# Editing a minibinder against a winged helix-turn-helix regulator

The target is a winged helix-turn-helix transcriptional regulator from Bacillota, or possibly one domain of it.

Target sequence: MEHVFIENAKLFKALGDPKRLKIIELLSKGEMCACKILEAFEMSQSTLSHHLKILSDCGLIKGRNEGKWIHYSLNKDNLEKIQQLLEGLNK

Starting binder: MDEIDRRAERLARMVRERTRDPEIVEIAETAIEYLREGGASSPAVRRLLLSLLGALARVVALEEAAQS

Predicted starting complex, target first:
Amino acid sequence: MEHVFIENAKLFKALGDPKRLKIIELLSKGEMCACKILEAFEMSQSTLSHHLKILSDCGLIKGRNEGKWIHYSLNKDNLEKIQQLLEGLNK
Amino acid sequence: MDEIDRRAERLARMVRERTRDPEIVEIAETAIEYLREGGASSPAVRRLLLSLLGALARVVALEEAAQS
Repeated sequence: MEHVFIENAKLFKALGDPKRLKIIELLSKGEMCACKILEAFEMSQSTLSHHLKILSDCGLIKGRNEGKWIHYSLNKDNLEKIQQLLEGLNK
Repeated sequence: MDEIDRRAERLARMVRERTRDPEIVEIAETAIEYLREGGASSPAVRRLLLSLLGALARVVALEEAAQS
């Protein structure tokens, strides 16, 4: 019963934070470097990196190194799979 | 007003009414609060949050049925 929640807990927890939801919203509009994402928040760079790692670990976003900056984007292939997973659980 | 918003509100209420697990409730409340605050300008994000609420509502319904 609760094992469905446990098996998907990383994804559910990643989406259970308003700052992480705002990050996803910003990236839905296109790729952004971490510095531009940081400008939307009142938080330290290390705190933002923590949120980005949580989102990356569950496959919602991906990073691309370019010069000294990491550029983040939505992982569109994984997002489609995640959407289908959530819709299957909703059956 | 918006069909997605009305459906999300119903799903969030179902989750809150059917479980005492504070983690599940917190995730659902975060999603509905974000939708209410106009954070859902992206259709993809709105659809993701609606699906999340639906999945959480399903989890708690299965939990309730197992306990009856």

All structures and binding changes here come from a model's predictions for each variant, not from measurements.

## 1. S42D+L52D+A55S+V59A

In the starting design, our first reference, the binder's loop residue Ser42 made a backbone hydrogen bond with target Glu25. On binder helix 3, Leu52 lay against target Phe12 and Leu15, Ala55 against Phe12 and Leu89, and Val59 against Phe5.

Predicted binding was greatly reduced, and the model could not place the mutant reliably. Burying an aspartate among hydrophobic side chains is a likely cost, though any of the edits may have contributed.

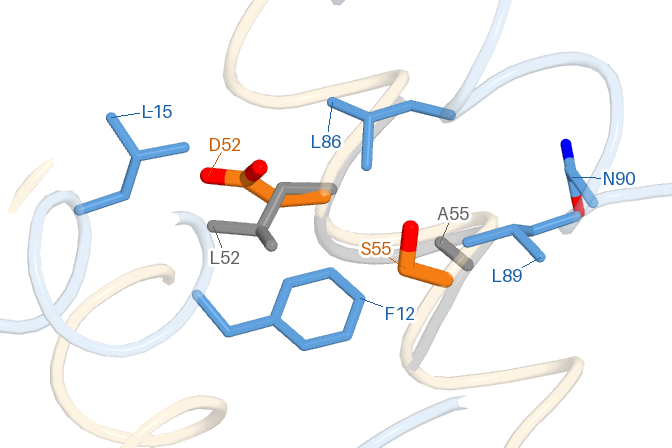
L52D and A55S laid onto the earlier design's pose near target Phe12, Leu15 and Leu89, with old side chains gray, new ones orange and target residues blue. Each close-up shows one of several predicted models, with close polar atoms joined by dashes; the text goes by what most predictions agree on, which may be fewer bonds.

## 2. I27L+T30L+S41Y+S51G

On binder helix 2, Ile27 touched target Phe5, Phe12 and Gly16, and Thr30 covered Gly16, Asp17 and Pro18. The binder's Ser41 hydrogen-bonded to target Glu25, and its Ser51 to Gln83 while also touching Leu86.

By the model, this mutant was far less likely to bind, and no dependable complex emerged. Leucine may be too large for position 30, and glycine both removes a hydroxyl and tends to loosen a helix.

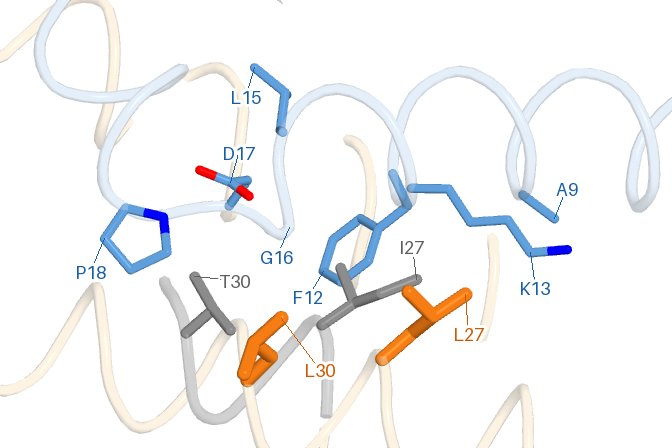
I27L and T30L beside target Phe12, Gly16, Asp17 and Pro18.

## 3. T30S+S42Q+L62Y+A66L

Binder Thr30 sat over target Gly16 to Pro18, and Ser42 bonded to the target's Glu25. Near the end of binder helix 3, Leu62 had no lasting partner and Ala66 touched target Met1.

Predicted binding was much weaker, with the binder's position left uncertain. Serine lacks threonine's methyl group, which might loosen the fit near target Pro18, but the added bulk at the other sites could matter as much.

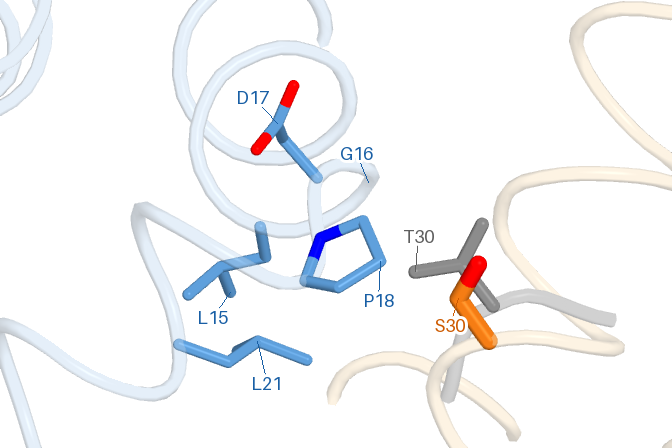
T30S near target Gly16, Asp17 and Pro18.

## 4. L56F+E63M

Both edits fell on binder helix 3, where Leu56 nestled against target Phe5 and Phe12, and Glu63 sat near the similarly charged target Glu2.

The result was a large reduction in predicted binding, without a trustworthy pose. Removing a repulsion would ordinarily help, so one reading is that a rigid ring at 56 crowded the target's phenylalanines. Neither edit was tested alone.

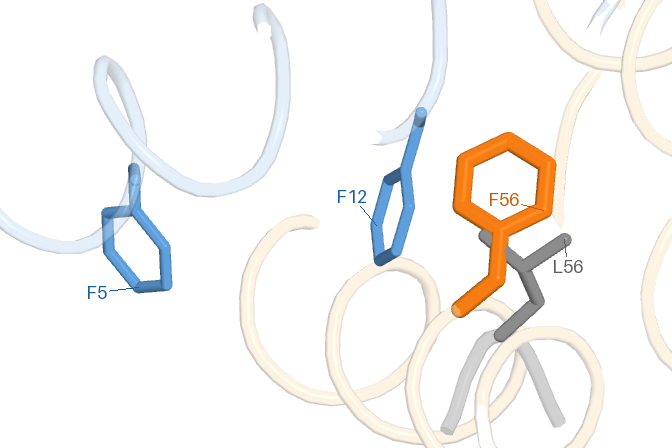
L56F with target Phe5 and Phe12.

## 5. A31I+E63N

Ala31, on binder helix 2, only grazed target Leu21, while binder Glu63 was the acid near target Glu2.

Predicted binding was reduced. Ile31 just brushed target Leu15 and Leu21, and Asn63 brushed Phe5. Binder Ile27, Ser51 and Leu52 picked up contacts with target Lys13, Asn90 and Leu11, respectively, but Ser42 lost its bond to target Glu25. The larger residue at 31 may have nudged the binder out of its earlier fit.

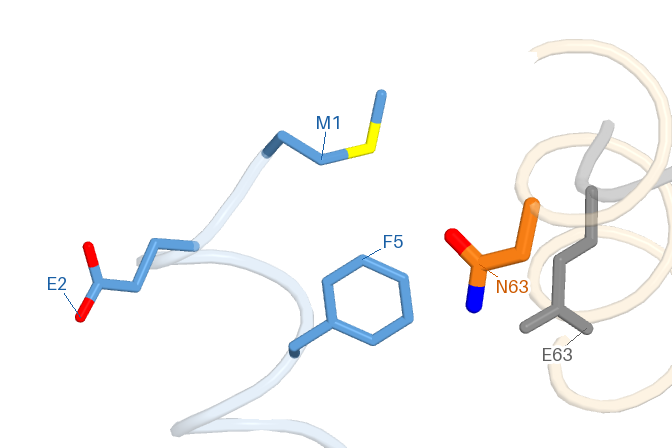
E63N near target Met1, Glu2 and Phe5.

## 6. I27L+S42A+L49V+R58E

The binder's Ile27 touched target Phe5, Phe12 and Gly16, its Ser42 bonded to Glu25, and its Leu49 met Leu21. Binder Arg58, on helix 3, lay along the target's last residues, Leu89, Asn90 and Lys91.

The model made this mutant much less likely to bind. Leu27 no longer reached target Phe5, Ala42 only skimmed Glu25 and Ser28, Val49 hardly met Leu21, and Glu58 kept Leu89 and Lys91. The salt bridge from binder Glu23 to target Lys13 disappeared, as did binder Tyr34's contact with Lys22 and Ser41's backbone bond to Glu25. Several small losses of fit probably added up.

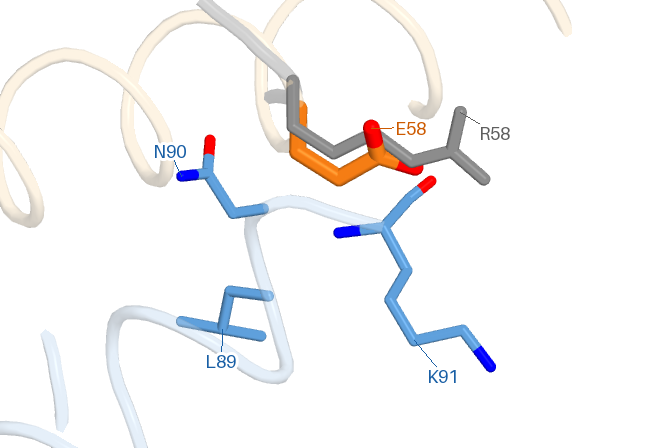
R58E beside target Leu89, Asn90 and Lys91.

## 7. R58E

This edit alone reversed the charge of binder Arg58, which rested against target Leu89, Asn90 and Lys91.

Predicted binding was essentially unchanged, and the reference stayed. Glu58 touched target Leu89 and Asn90 but not Lys91. A positive charge seems unnecessary here, which points to the other edits, or the combination, for mutant 6's decline.

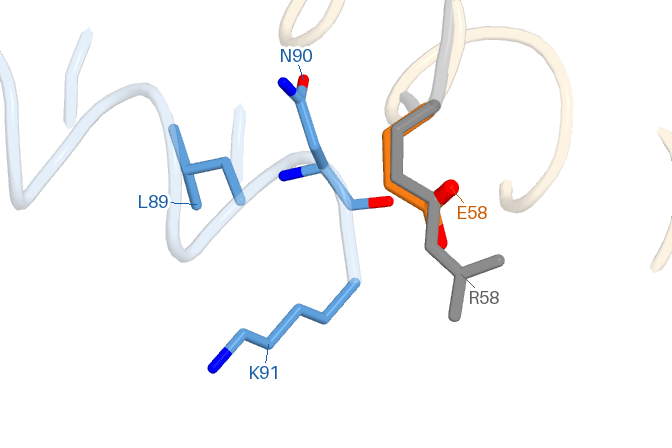
R58E with target Leu89, Asn90 and Lys91.

## 8. S41D+L48I

In the binder's loop, Ser41 held target Glu25 through backbone and side-chain hydrogen bonding. Leu48, on binder helix 3, touched target Leu15.

Predicted binding came out weaker. Ile48 still met target Leu15, and Asp41 kept the backbone bond but brought a negative charge next to Glu25. That repulsion is the most evident explanation, although isoleucine's different branching may also have cost something.

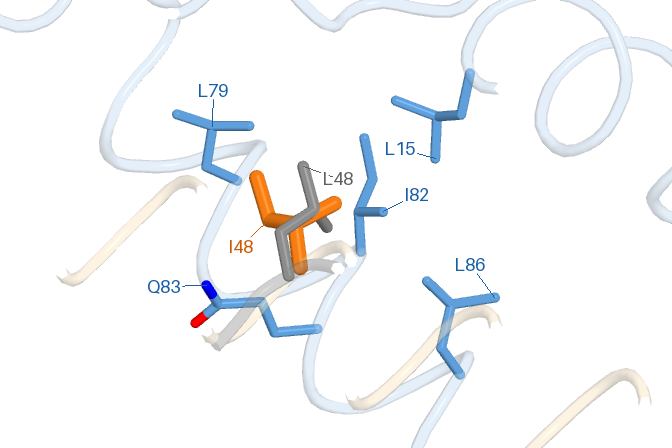
L48I among target Leu15, Leu79, Ile82 and Leu86.

## 9. Y34K+S42Q+S51I+A66W

Tyr34, on binder helix 2, leaned on target Leu21 and Lys22. The binder's Ser42 and Ser51 hydrogen-bonded to target Glu25 and Gln83, respectively, and its Ala66 touched Met1.

Predicted binding fell sharply, and the model found no convincing arrangement. Lysine at 34 could repel target Lys22, and isoleucine cannot replace serine's side-chain hydrogen bond, but neither effect was isolated.

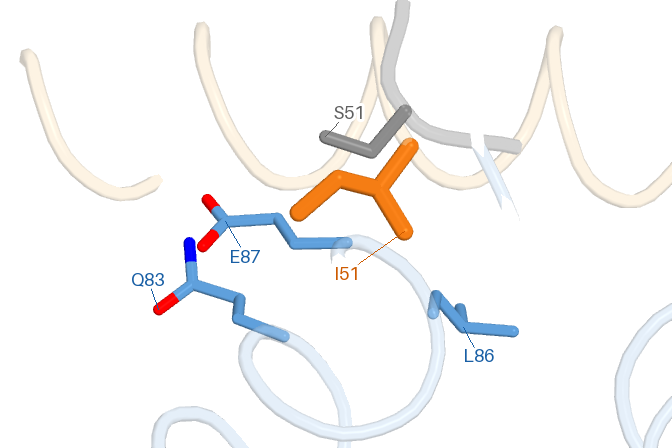
S51I near target Gln83, Leu86 and Glu87.

## 10. L48F+G54E+A55L+L62I

All four edits were on binder helix 3. Leu48 met target Leu15, Gly54 grazed Asn90, and Ala55 fitted against Phe12 and Leu89. Binder Leu62 had no consistent contact.

This mutant was far less likely to bind, by the model, and its placement was unreliable. Enlarging three residues that faced the target may have kept the helix from sitting close.

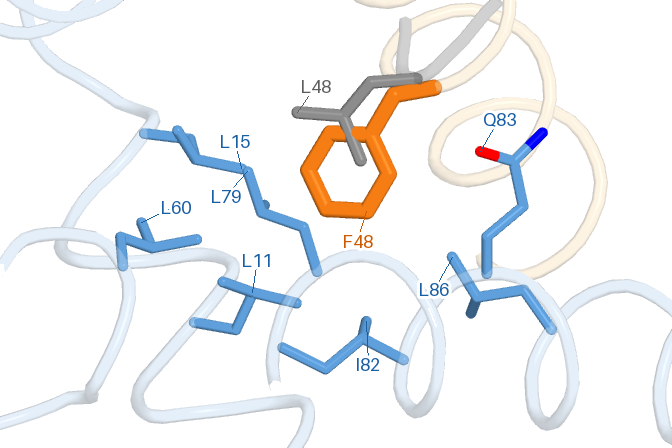
L48F among target Leu15, Leu79, Ile82 and Leu86.

## 11. Y34F

The edit removed the hydroxyl from binder Tyr34, whose ring lay against target Leu21 and Lys22.

Predicted binding improved, and this mutant became the reference. Phe34 kept those neighbors and also reached target Glu25. Binder Ser51 switched its hydrogen bond from target Gln83 to Glu87, while Ser42 lost its bond to Glu25 and Val45 its contact with Ile24. A purely hydrophobic ring may suit target Leu21 and the carbon stems of Lys22 and Glu25, with no hydroxyl to strip of water.

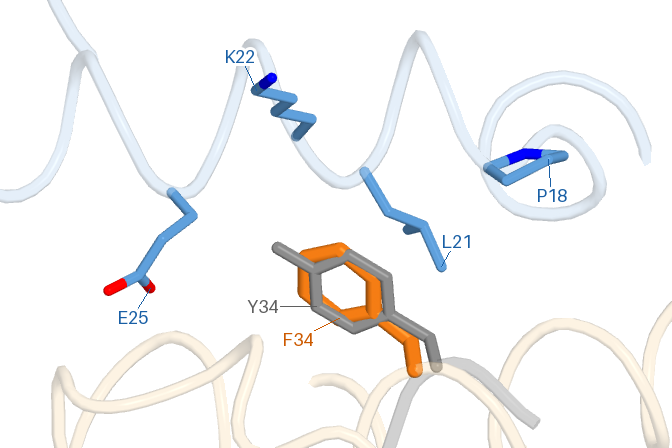
Y34F with target Pro18, Leu21, Lys22 and Glu25.

## 12. L48H+A55G

In the new reference, binder Leu48 touched target Leu15 and Leu79, and binder Ala55 sat against Phe12, Leu86 and Leu89.

Predicted binding was greatly weakened, and no pose could be trusted. Histidine is probably too polar for those leucines, while glycine gives up a well-placed methyl group and favors a helix less than alanine does.

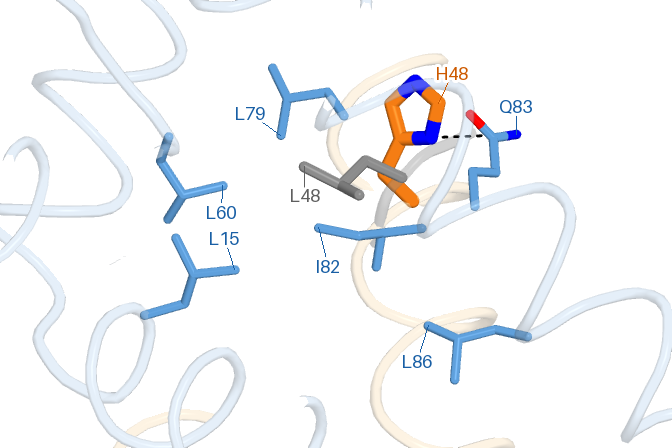
L48H near target Leu15, Leu79, Ile82 and Leu86.

## 13. D5E+M14F

Asp5 and Met14 belong to binder helix 1, and neither made a persistent contact with the target.

By the model, the mutant was more likely to bind, so both edits were carried forward. The new residues stayed off the target too. Binder Val45 regained target Ile24, while Arg58 lost a hydrogen bond to the backbone of target Leu89 and Leu62 lost touch with Met1. These contacts do not explain the gain. The edits might steady the binder's own fold, since glutamate generally suits helices better than aspartate.

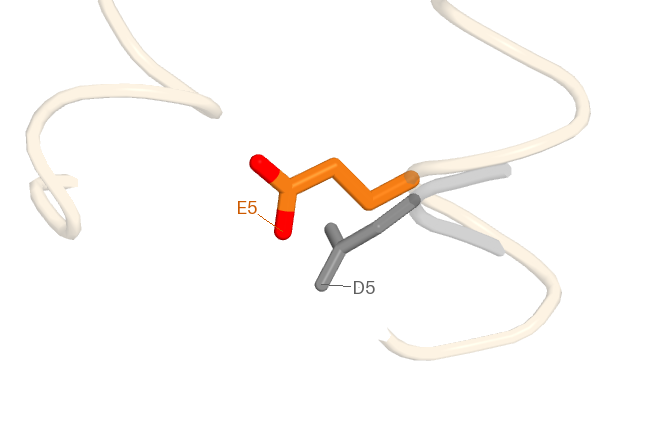
D5E, with no target residue close enough to be drawn.

## 14. S42Y+R58L

Binder Ser42 now only brushed target Glu25 and Ser28. Binder Arg58 ran along target Leu89 to Lys91 and hydrogen-bonded to the backbone of Lys91.

Predicted binding was much reduced. Tyr42 reached target Ser28, Leu74 and Lys76, and Leu58 kept only Leu89. Binder Arg47 and Leu48 gained contacts around target Gln83, but Leu49 lost Leu21, and Ala55 lost Leu86 and Leu89. Since position 58 had tolerated losing arginine, the bulky tyrosine may have levered helix 3 aside, though leucine's lack of a polar group could also matter.

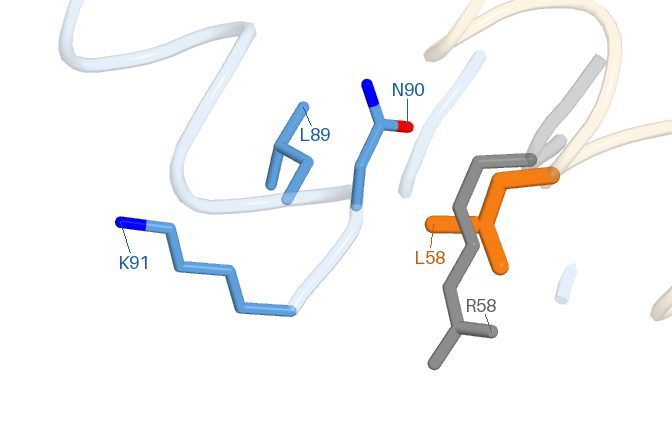
R58L beside target Leu89, Asn90 and Lys91.

## 15. A40R+A55H

The binder's loop residue Ala40 lightly touched target Glu25, and its Ala55 was tucked against Phe12, Leu86 and Leu89.

A large drop in predicted binding followed. Arg40 found no stable partner. His55 kept alanine's neighbors and added target Phe5, but binder Glu23, Ile24 and Ile27 all lost that same residue. The histidine ring probably wedged into a tight space and displaced helix 2 from target Phe5.

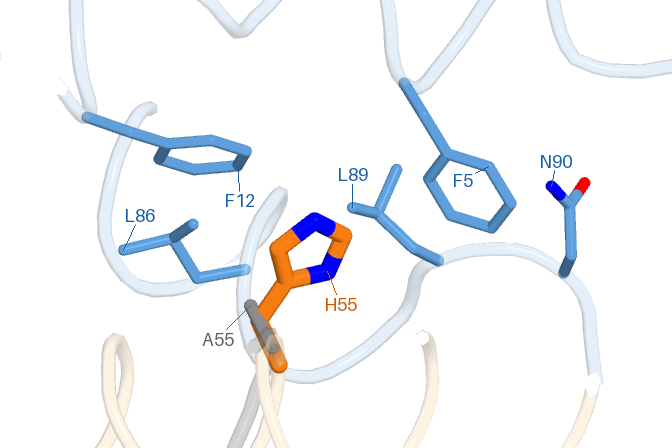
A55H among target Phe5, Phe12, Leu86 and Leu89.

## 16. R58N

Binder Arg58, which touched target Leu89 to Lys91 and bonded to the backbone of Lys91, became a shorter, neutral asparagine.

Predicted binding held about level, and the edit was not kept. Asn58 touched target Leu89 and Asn90 and hydrogen-bonded to the backbone of Leu89. As with glutamate, a different polar residue seemed to serve equally well.

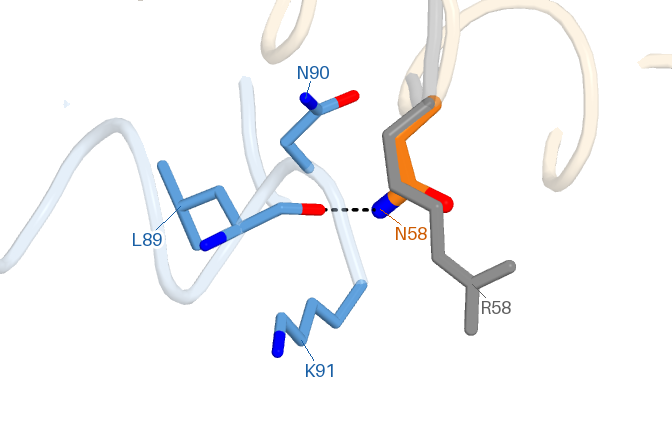
R58N with target Leu89, Asn90 and Lys91.

## 17. T19S+S41K+R58N+V59I

In the binder's loops, Thr19 had no regular target contact and Ser41 hydrogen-bonded to target Glu25. On its helix 3, Arg58 lay along target Leu89 to Lys91, and Val59 touched Val4 and Phe5.

Predicted binding was stronger, and all four edits entered the reference. Ser19 stayed clear of the target, and Asn58 bonded to the backbone of target Leu89. Lys41 kept the backbone bond to target Glu25, and binder Ser42 gained a hydrogen bond to it. Ile59 reached target Phe12 as well as Val4 and Phe5.

R58N alone had made little difference. Fuller hydrophobic packing at 59 and a positive charge near target Glu25 are plausible contributors, although Lys41 showed no salt bridge and neither edit was tested separately.

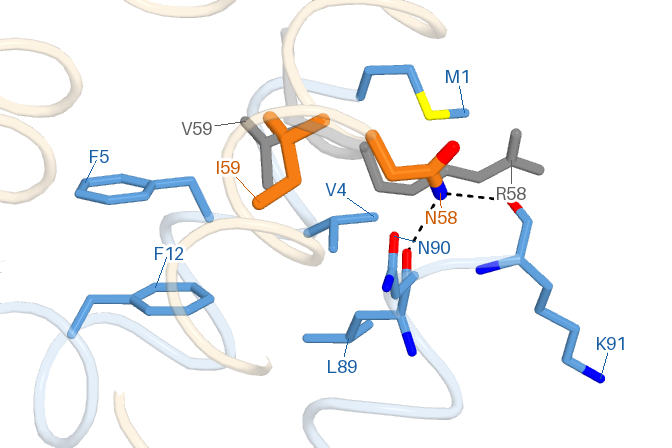
R58N and V59I near target Val4, Phe5, Phe12, Leu89 and Asn90.

## What the predictions favor

Mutant 17 was the best design overall, carrying D5E+M14F+T19S+Y34F+S41K+R58N+V59I. Its predicted binding was far stronger than the starting design's, and the model was confident in its interface.

Final binder: MDEIERRAERLARFVRERSRDPEIVEIAETAIEFLREGGAKSPAVRRLLLSLLGALANIVALEEAAQS

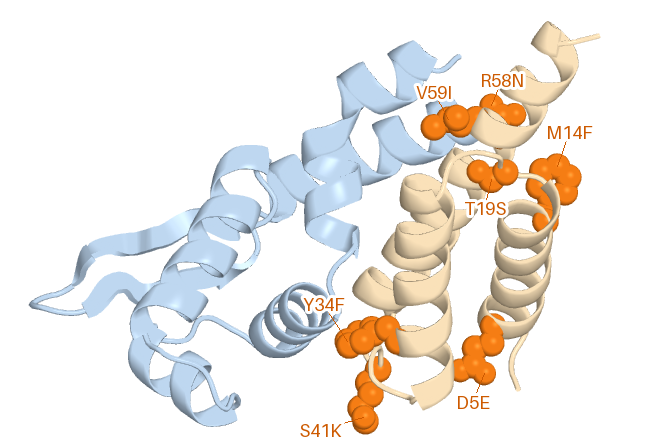
The whole final complex, with the target pale blue, the binder pale orange and side chains that differ from the start as orange spheres.

The predictions favor closely fitted aliphatic side chains over the target's Phe5, Phe12 and Leu15, supplied by binder Ile24, Ile27, Leu52, Ala55, Leu56 and Ile59. Binder Val45, Leu48 and Leu49 extend that surface to target Ile24, Leu79 and Leu21. Phenylalanine at binder position 34, against target Leu21 and Lys22, was the only edit to improve predicted binding on its own.

Around this core, the favored binder has Glu23 paired with target Lys13, Thr30 over Gly16 to Pro18, and Ser51 bonded to Gln83. Its loop holds target Glu25, with serine or lysine at 41 and serine at 42. Position 58 accepts varied polar residues.

The predictions argue against an acid beside target Glu25, charged or polar groups in the hydrophobic core, and rings at binder positions 48, 55 and 56. Every mutant that replaced binder Ser42 or Ala55 also fared much worse. These cautions all come from combined edits, so they are less certain for any single position.